Student: How does a binder grip a helical surface crowded with charged side chains, with only a few nonpolar footholds among them? The target is bacterial molybdenum cofactor biosynthesis protein B: MITLGILTISTSASKGDRIDSSGDIIKEVLCPPLFRVENYEVVPDGIDVIERKLRYWADRLKLNLVVTTGGTGLGHSDVTPEACKKVFDKEVPGLGEVMRAKTFEKTPLSMLSRSVAGIRKTTLIVSLPGSPKAVKECLEVIRPIIPHAIEILSNDRGHGG

The starting minibinder has 69 residues: MERIIRGAERYMGRRIPRRYREELEEYVANFLEKNKGANWNEEEVEFFAEEAAEKILREHAEERRRRGQ

Predicted starting complex, target first:
């Protein structure tokens, strides 16, 4: 059972002006019995807000996996990768690389995605693009390795490692 | 605010010295104002109050060491 936090970064969705379709897709792909959504929040685009939610979910709630969606483009308000990098103890660059490579097969716009992944303590944090289609594509490529990654992180907690 | 500070002290396992309490309260108030676009429950605010208190205490201890006190 992998404990999952979903953080949607969208100012319009945080105000209730838009439905969070990307968050729904994350729940659909990362579903029971393997995954259990423990937390789901929609927050506005802001480095401080994103950083603090990620730290709380990793440090206090100790979720196995946190998946974010949104804020990975080139716009002025796209700050999710910068917030994530402030939180990471270690980057996991291969996850970002494979997400861009697989979505590139569908669109060259994947080259402009600044999605990142990393580890904070025993939590894996993966930052996804904002569009529902890109979220599904990215998750389908990385989902198969997630259980193994979480197993490694859980065994390194001081009992198994 | 009192509940937030007491929650932070519980997690830290120590009391926050009175001389730093105003600095901590100002930090929490500024955090909430800057981030009012998101929802923050008491446990989250307590967690960040704890982190801020630890940083404040560390920084002042380092300053005293440099001054030879």
């Amino acid at each position: 059972m992998i404990t999952l936090g979903i953080l949607t970064i969208s100012t319009s969705a945080s105000k209730g002006d838009r439905i969070d379709s990307s968050g729904d897709i994350i729940k659909e792909v990362l579903c029971p019995p393997l995954f259990r959504v423990e937390n789901y929040e929609v927050v506005p685009d802001g480095i401080d807000v994103i950083e603090r939610k990620l730290r709380y979910w990793a440090d206090r709630l100790k979720l196995n996996l946190v998946v974010t969606t949104g804020g990975t483009g080139l716009g002025h308000s796209d700050v999710t990768p910068e917030a994530c990098k402030k939180v990471f103890d270690k980057e996991v660059p291969g996850l970002g690389e494979v997400m861009r490579a697989k979505t590139f097969e569908k669109t060259p716009l994947s080259m402009l995605s600044r999605s990142v992944a990393g580890i904070r303590k025993t939590t894996l944090i993966v930052s996804l693009p904002g569009s529902p289609k890109a979220v599904k594509e990215c998750l389908e490529v990385i989902r198969p390795i997630i259980p193994h990654a979480i197993e490694i992180l859980s065994n390194d907690r001081g009992h198994g490692g | 605010m009192e509940r937030i500070i007491r929650g932070a002290e519980r997690y830290m396992g120590r009391r926050i010295p009175r001389r730093y309490r105003e600095e901590l309260e100002e930090y929490v108030a500024n955090f909430l104002e800057k981030n009012k676009g998101a929802n923050w429950n008491e446990e989250e605010v307590e967690f960040f109050a704890e982190e801020a208190a630890e940083k404040i205490l560390r920084e002042h201890a380092e300053e005293r060491r440099r001054r030879g006190q």

Tutor: It can pair with the charged tips and lay nonpolar groups along the carbon stems. Here binder helices 2 and 3 and their connecting loop meet target R52, K53, R55, Y56 and R60, with V43 and V49 nearby. All structures and binding changes we discuss are computed predictions, not observations.

Student: Binder Y11 rests against target R60, while E44 pairs with target K53, touches Y56 and sits near E41. What do Y11R and E44Y do?

Tutor: This mutant is predicted to bind far more weakly, with no reliable placement. Arginine may repel target R60, though either replacement could be responsible.

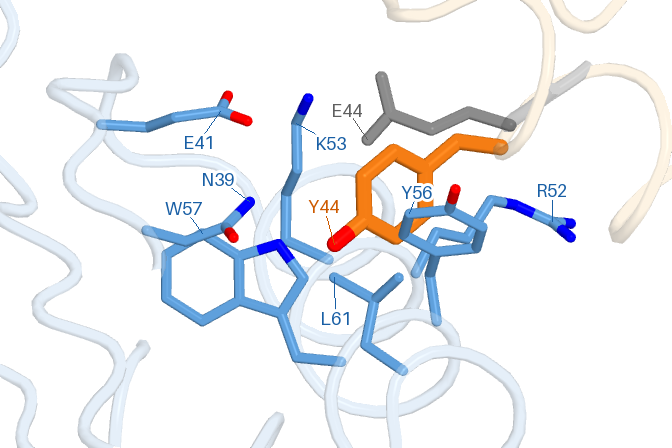
E44Y laid onto the earlier pose near target E41, K53 and Y56, with the old side chain gray, the new orange and target residues blue. Dashes in these pictures mark polar contacts in a single prediction; a bond that most other predictions lack is treated as absent in the text.

Student: Binder Y27 hydrogen-bonds to target R52, and E50 forms a salt bridge with target R60. What about Y27A, E44M and E50Y?

Tutor: The modelled interface deteriorates sharply. Its geometry is uncertain, but removing polar partners for target R52, K53 and R60 is probably costly.

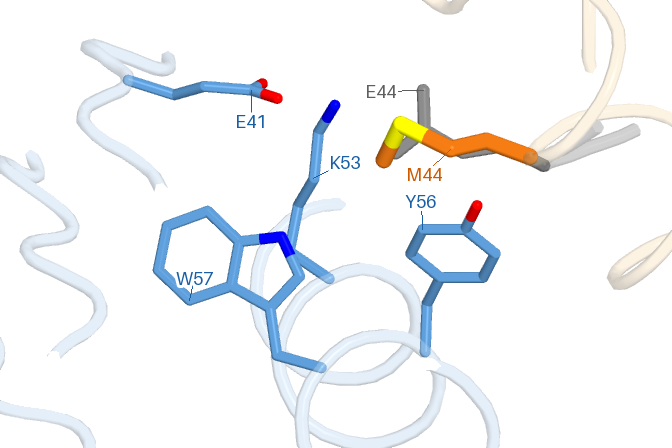
E44M beside target E41, K53 and Y56.

Student: In helix 3, F47 lies against target R55, Y56, D59 and R60, and E51 pairs with target R55. How do F47W, E50L and E51P fare?

Tutor: They give a poorer predicted binder, without a dependable pose. Acidic partners disappear, and proline may distort the helix.

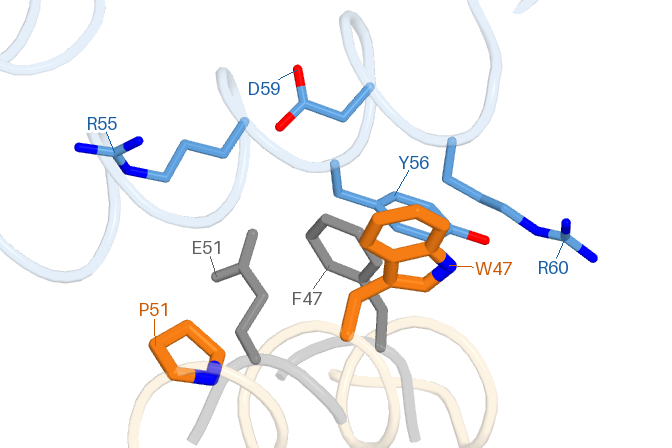
F47W and E51P near target R55, Y56, D59 and R60.

Student: In the loop, G37 grazes target P44 and A38 touches target V43 and V49. What of G37L and A38R, with F47M?

Tutor: The combination is predicted to be very damaging. The new contacts are unclear; the loop may be crowded, or the aromatic ring missed.

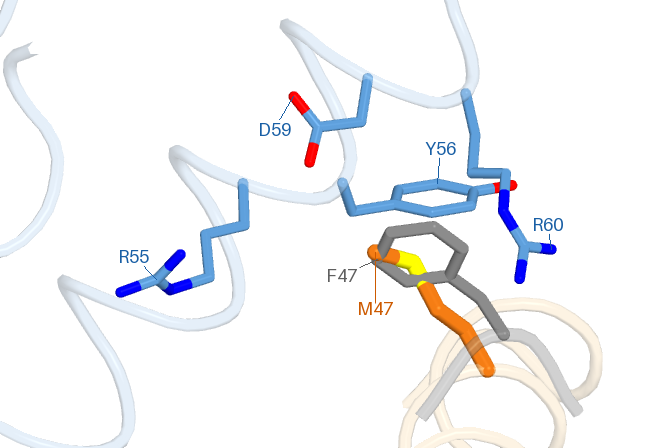
F47M among target R55, Y56, D59 and R60.

Student: Binder F48 leans on target R52 and Y56. What happens with A38V, E44W and F48E?

Tutor: Predicted binding is much weaker, and no convincing arrangement emerges. Glutamate might pair with arginine, but it sacrifices a broad nonpolar surface.

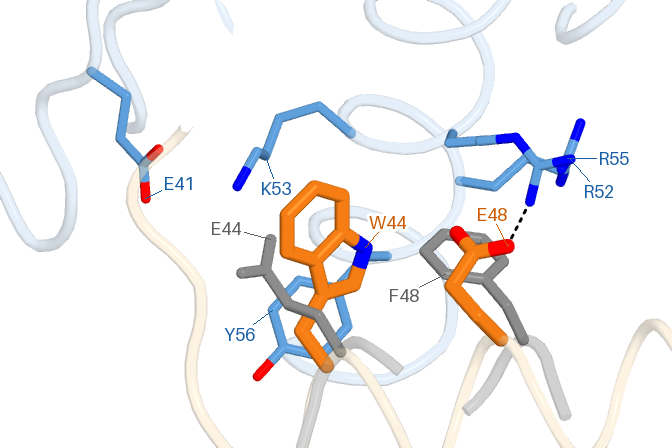
E44W and F48E near target R52, K53 and Y56.

Student: On helix 2, F31 also covers target R52. And F31H, E44M and F47Y?

Tutor: That is a far poorer predicted binder. Both rings become more polar and an acid is lost, but without a trustworthy pose the cause stays open.

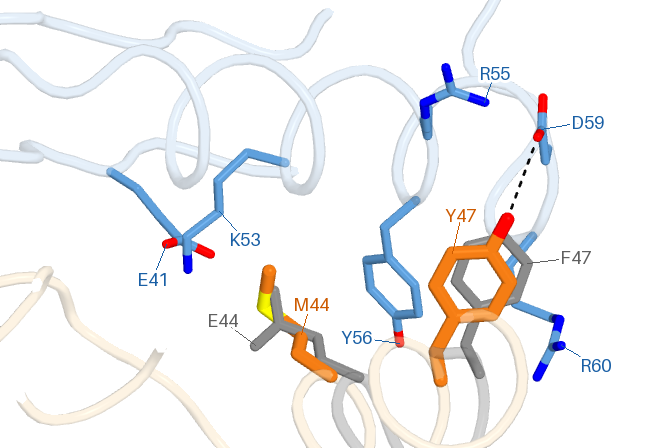
F47Y and E44M around target K53, Y56 and R60.

Student: Loop residue W40 spans target V49, R52 and K53. What follows from W40E, E50W and E51Y?

Tutor: The modelled interface deteriorates greatly, leaving placement uncertain. Perhaps the site needs its rings and acids in particular places, which these replacements reverse.

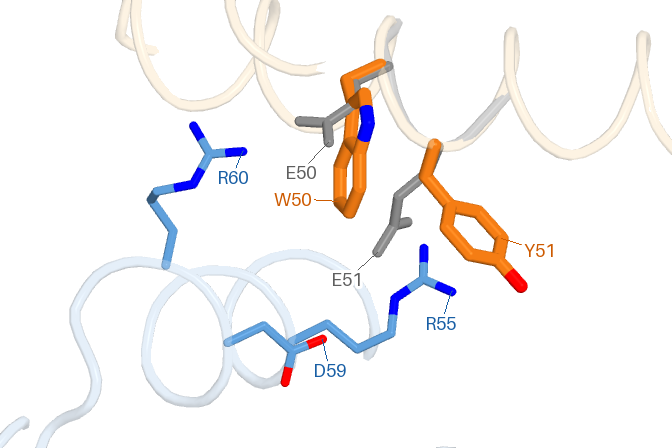
E51Y and E50W laid onto the earlier pose near target R55, D59 and R60.

Student: What if F31D and E44A replace the ring on target R52 and the acid by target K53?

Tutor: The mutant is predicted to bind more weakly. Its contacts are unresolved, though shorter side chains could leave both target residues less covered.

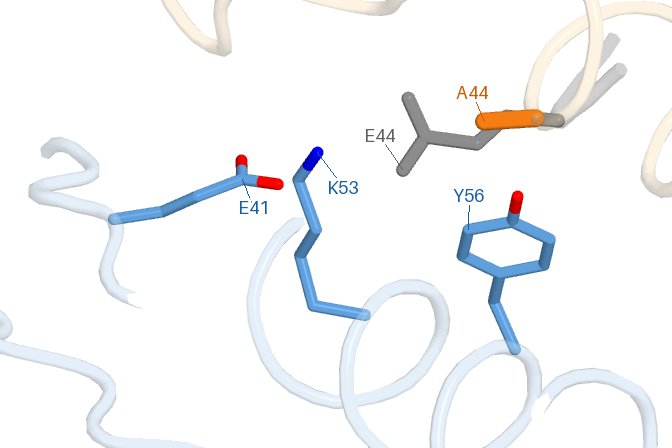
E44A facing target E41, K53 and Y56.

Student: Binder N35 touches target V49 and hydrogen-bonds to its backbone. How about N35F with G37V in the loop?

Tutor: These are predicted to be damaging, with no secure pose. Phenylalanine cannot make that bond, and valine may restrict the loop.

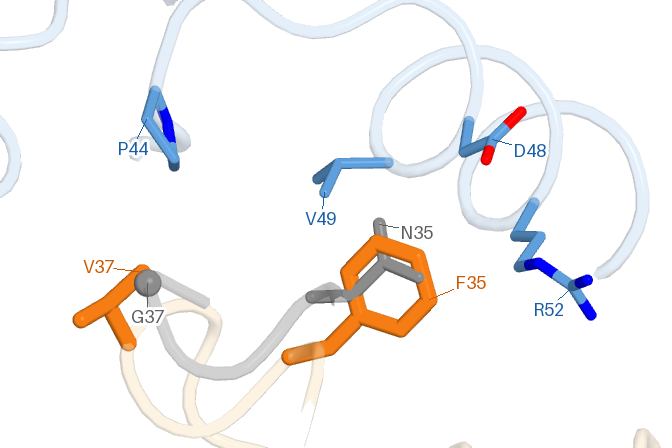
N35F and G37V near target P44, D48 and V49.

Student: A38L and W40T both alter loop residues touching target V49. What is the result?

Tutor: A poorer predicted binder, whose position is uncertain. Threonine probably cannot stand in for tryptophan's broad face.

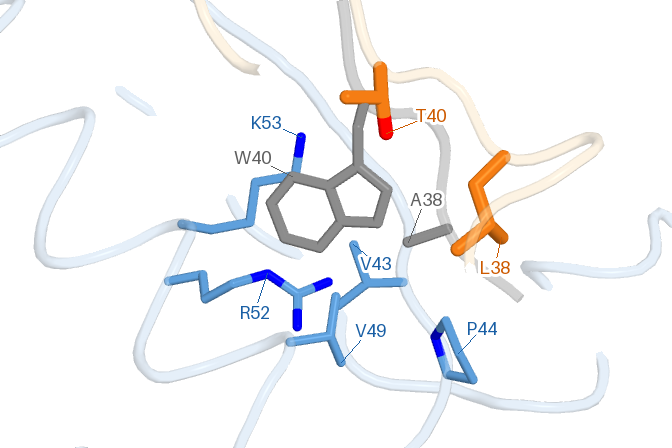
A38L and W40T by target V43, V49, R52 and K53.

Student: And A38L with F48L, replacing the ring against target R52 and Y56?

Tutor: Predicted binding weakens, again without reliable contacts. Leucine may crowd position 38, but it never appears alone. The starting design remains the running best.

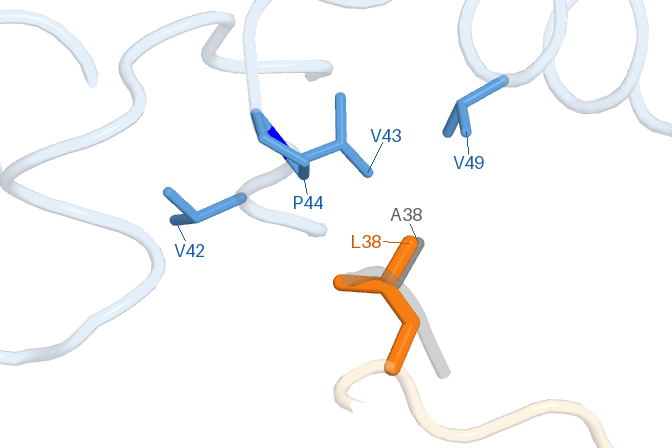
A38L beside target V43, P44 and V49.

Student: Binder E43 hydrogen-bonds to target Y56. What does E43D do alongside F31V, next to target R52?

Tutor: The modelled interface improves, and both replacements enter the running best. V31 still touches target R52. D43 keeps the hydrogen bond, rests against target Y56 and gains a salt bridge to R60. Elsewhere, binder N35 gains packing against target D48, while A38 eases off target V49. The shorter acid plausibly positions its charge better, although its effect is not isolated.

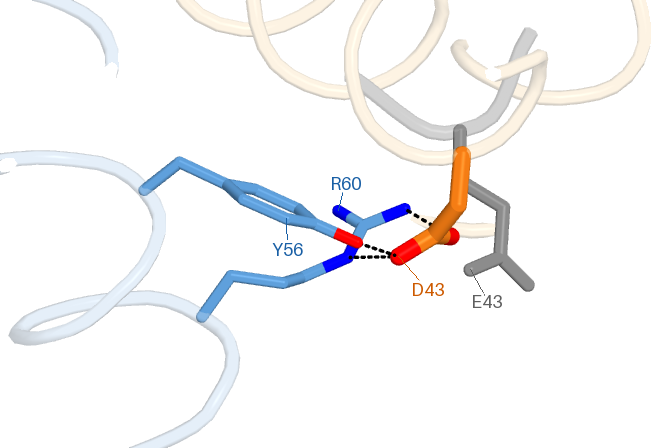
E43D with target Y56 and R60.

Student: Binder Y11 now touches and hydrogen-bonds to target R60, and E44 still sits by target E41 and K53. What about Y11K and E44Q?

Tutor: They are predicted to be tolerated, with little change, and are not kept. Q44 hydrogen-bonds to target E41 and K53, whereas K11 brings positive charge near target R60. Relieving one repulsion may offset creating another.

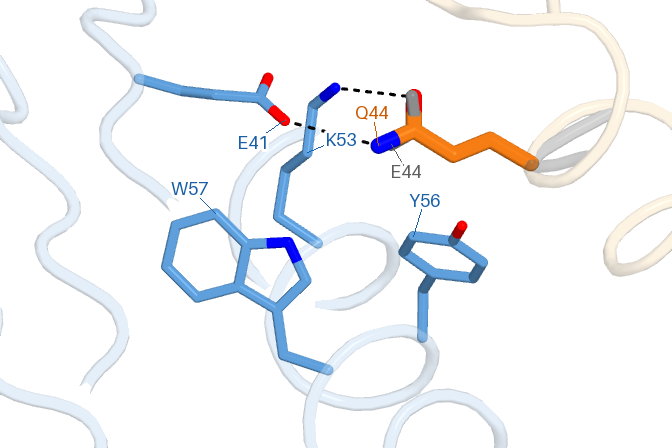
E44Q beside target E41, K53 and Y56.

Student: Binder A38 now only brushes target V43, P44 and V49, while D43 engages target Y56 and R60. How do A38W and D43F fare?

Tutor: This mutant is predicted to bind more weakly. W38 packs against target V42, V43, P44, V49 and K53, but binder N35 and N39 lose their hydrogen bonds to target V49 and K53. F43 hardly reaches the target. The added packing apparently cannot repay the lost polar contacts.

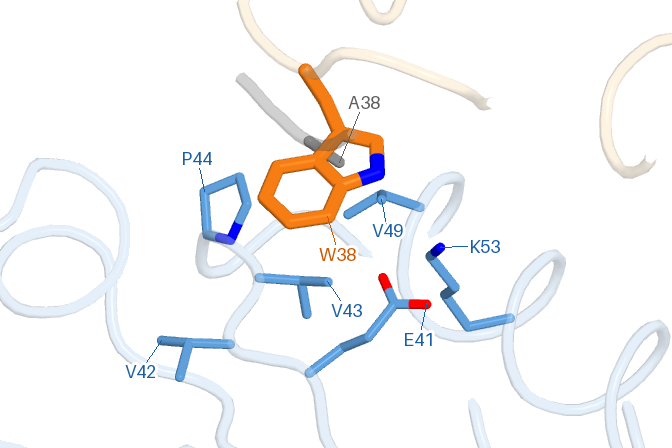
A38W among target V42, V43, P44, V49 and K53.

Student: What about V31F, G37S and E44Q, at the positions facing target R52, P44 and K53?

Tutor: Predicted binding is about the same, so the running best stands. F31 covers target R52, S37 only skims target P44, and Q44 bonds to target E41 and K53. Binder Y27 and N35 lose hydrogen bonds to target R52 and D48, possibly cancelling any benefit.

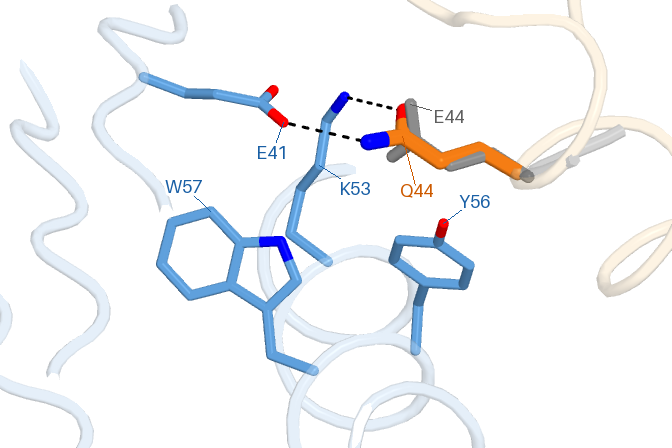
E44Q near target E41, K53, Y56 and W57.

Student: The backbone of binder N39 bonds to target K53, and F47 lies across target R55, Y56, D59 and R60. What do N39E and F47Q do?

Tutor: The modelled interface deteriorates severely. E39 preserves the backbone bond. Q47 still touches target Y56 and R60 and hydrogen-bonds to D59, but no longer packs against R55 or D59. Losing the ring is the likelier cause, though N39E may contribute.

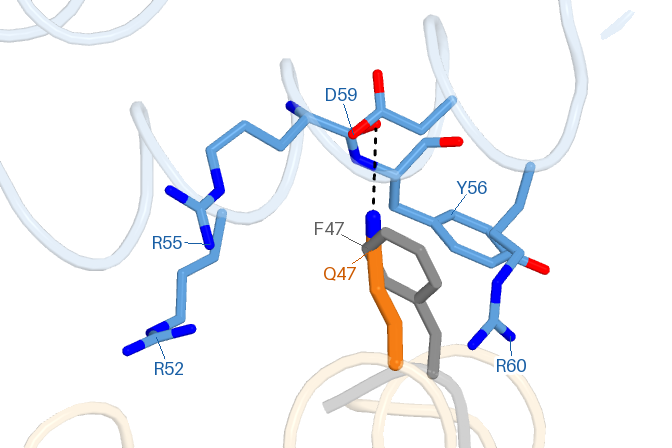
F47Q amid target R55, Y56, D59 and R60.

Student: Binder V31 and F48 both touch target R52, and E44 pairs with target K53 near E41. What comes of V31F, E44Q and F48I?

Tutor: This mutant is predicted to bind far more tightly and becomes the running best. F31 and I48 lie against target R52, and Q44 hydrogen-bonds to target E41 and K53 while touching Y56. Binder K34 gains a salt bridge to target D48 and A38 settles against target V43, although N35 loses its hold on target D48 and its bond to the V49 backbone.

Since V31F and E44Q change little when combined with G37S, the comparison points toward F48I in this setting. A smaller, branched side chain may let the helices seat differently, but the contacts alone do not explain so large a gain.

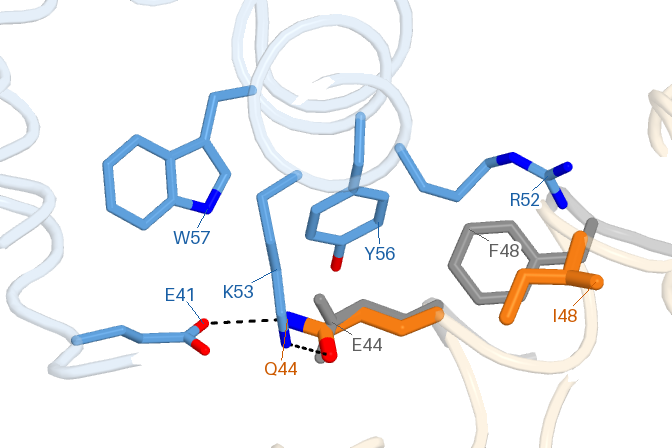
E44Q and F48I around target E41, R52, K53 and Y56.

Student: Which design is best overall?

Tutor: The one carrying E43D, E44Q and F48I, with F31 restored. It is a far better predicted binder than the start and has a confidently modelled interface: MERIIRGAERYMGRRIPRRYREELEEYVANFLEKNKGANWNEDQVEFIAEEAAEKILREHAEERRRRGQ

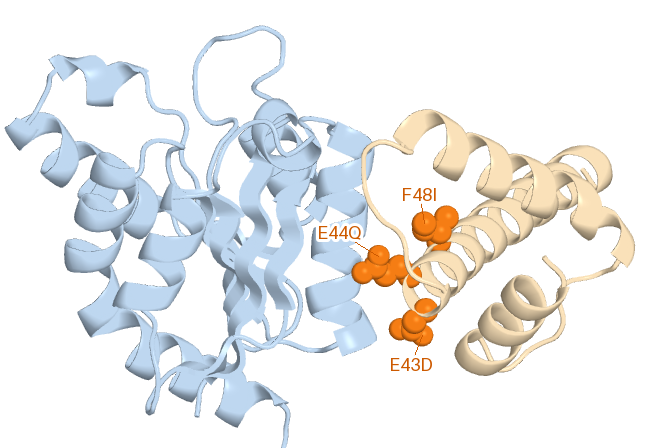
The final complex, with the target pale blue, the binder pale orange and side chains that differ from the start as orange spheres.

Student: So what does this target want from a binder?

Tutor: The predictions favor a nonpolar center: binder F47 across target R55, Y56, D59 and R60, binder W40 over target V49, R52 and K53, and binder F31 and I48 against target R52. Position 31 also accommodates valine, and small A38 suits target V43 and V49.

Around that center they favor matched polar groups: binder D43 and E50 for target R60, E51 for target R52 and R55, K34 for target D48, and Y27 for target R52. Neutral Q44 can bond to both target E41 and K53, despite their opposite charges.

They disfavor combinations that enlarge the loop side chains at 37 and 38, replace W40 or F47, or strip the acids facing the target's arginines. Because every mutant combines replacements, these preferences for individual positions remain inferences.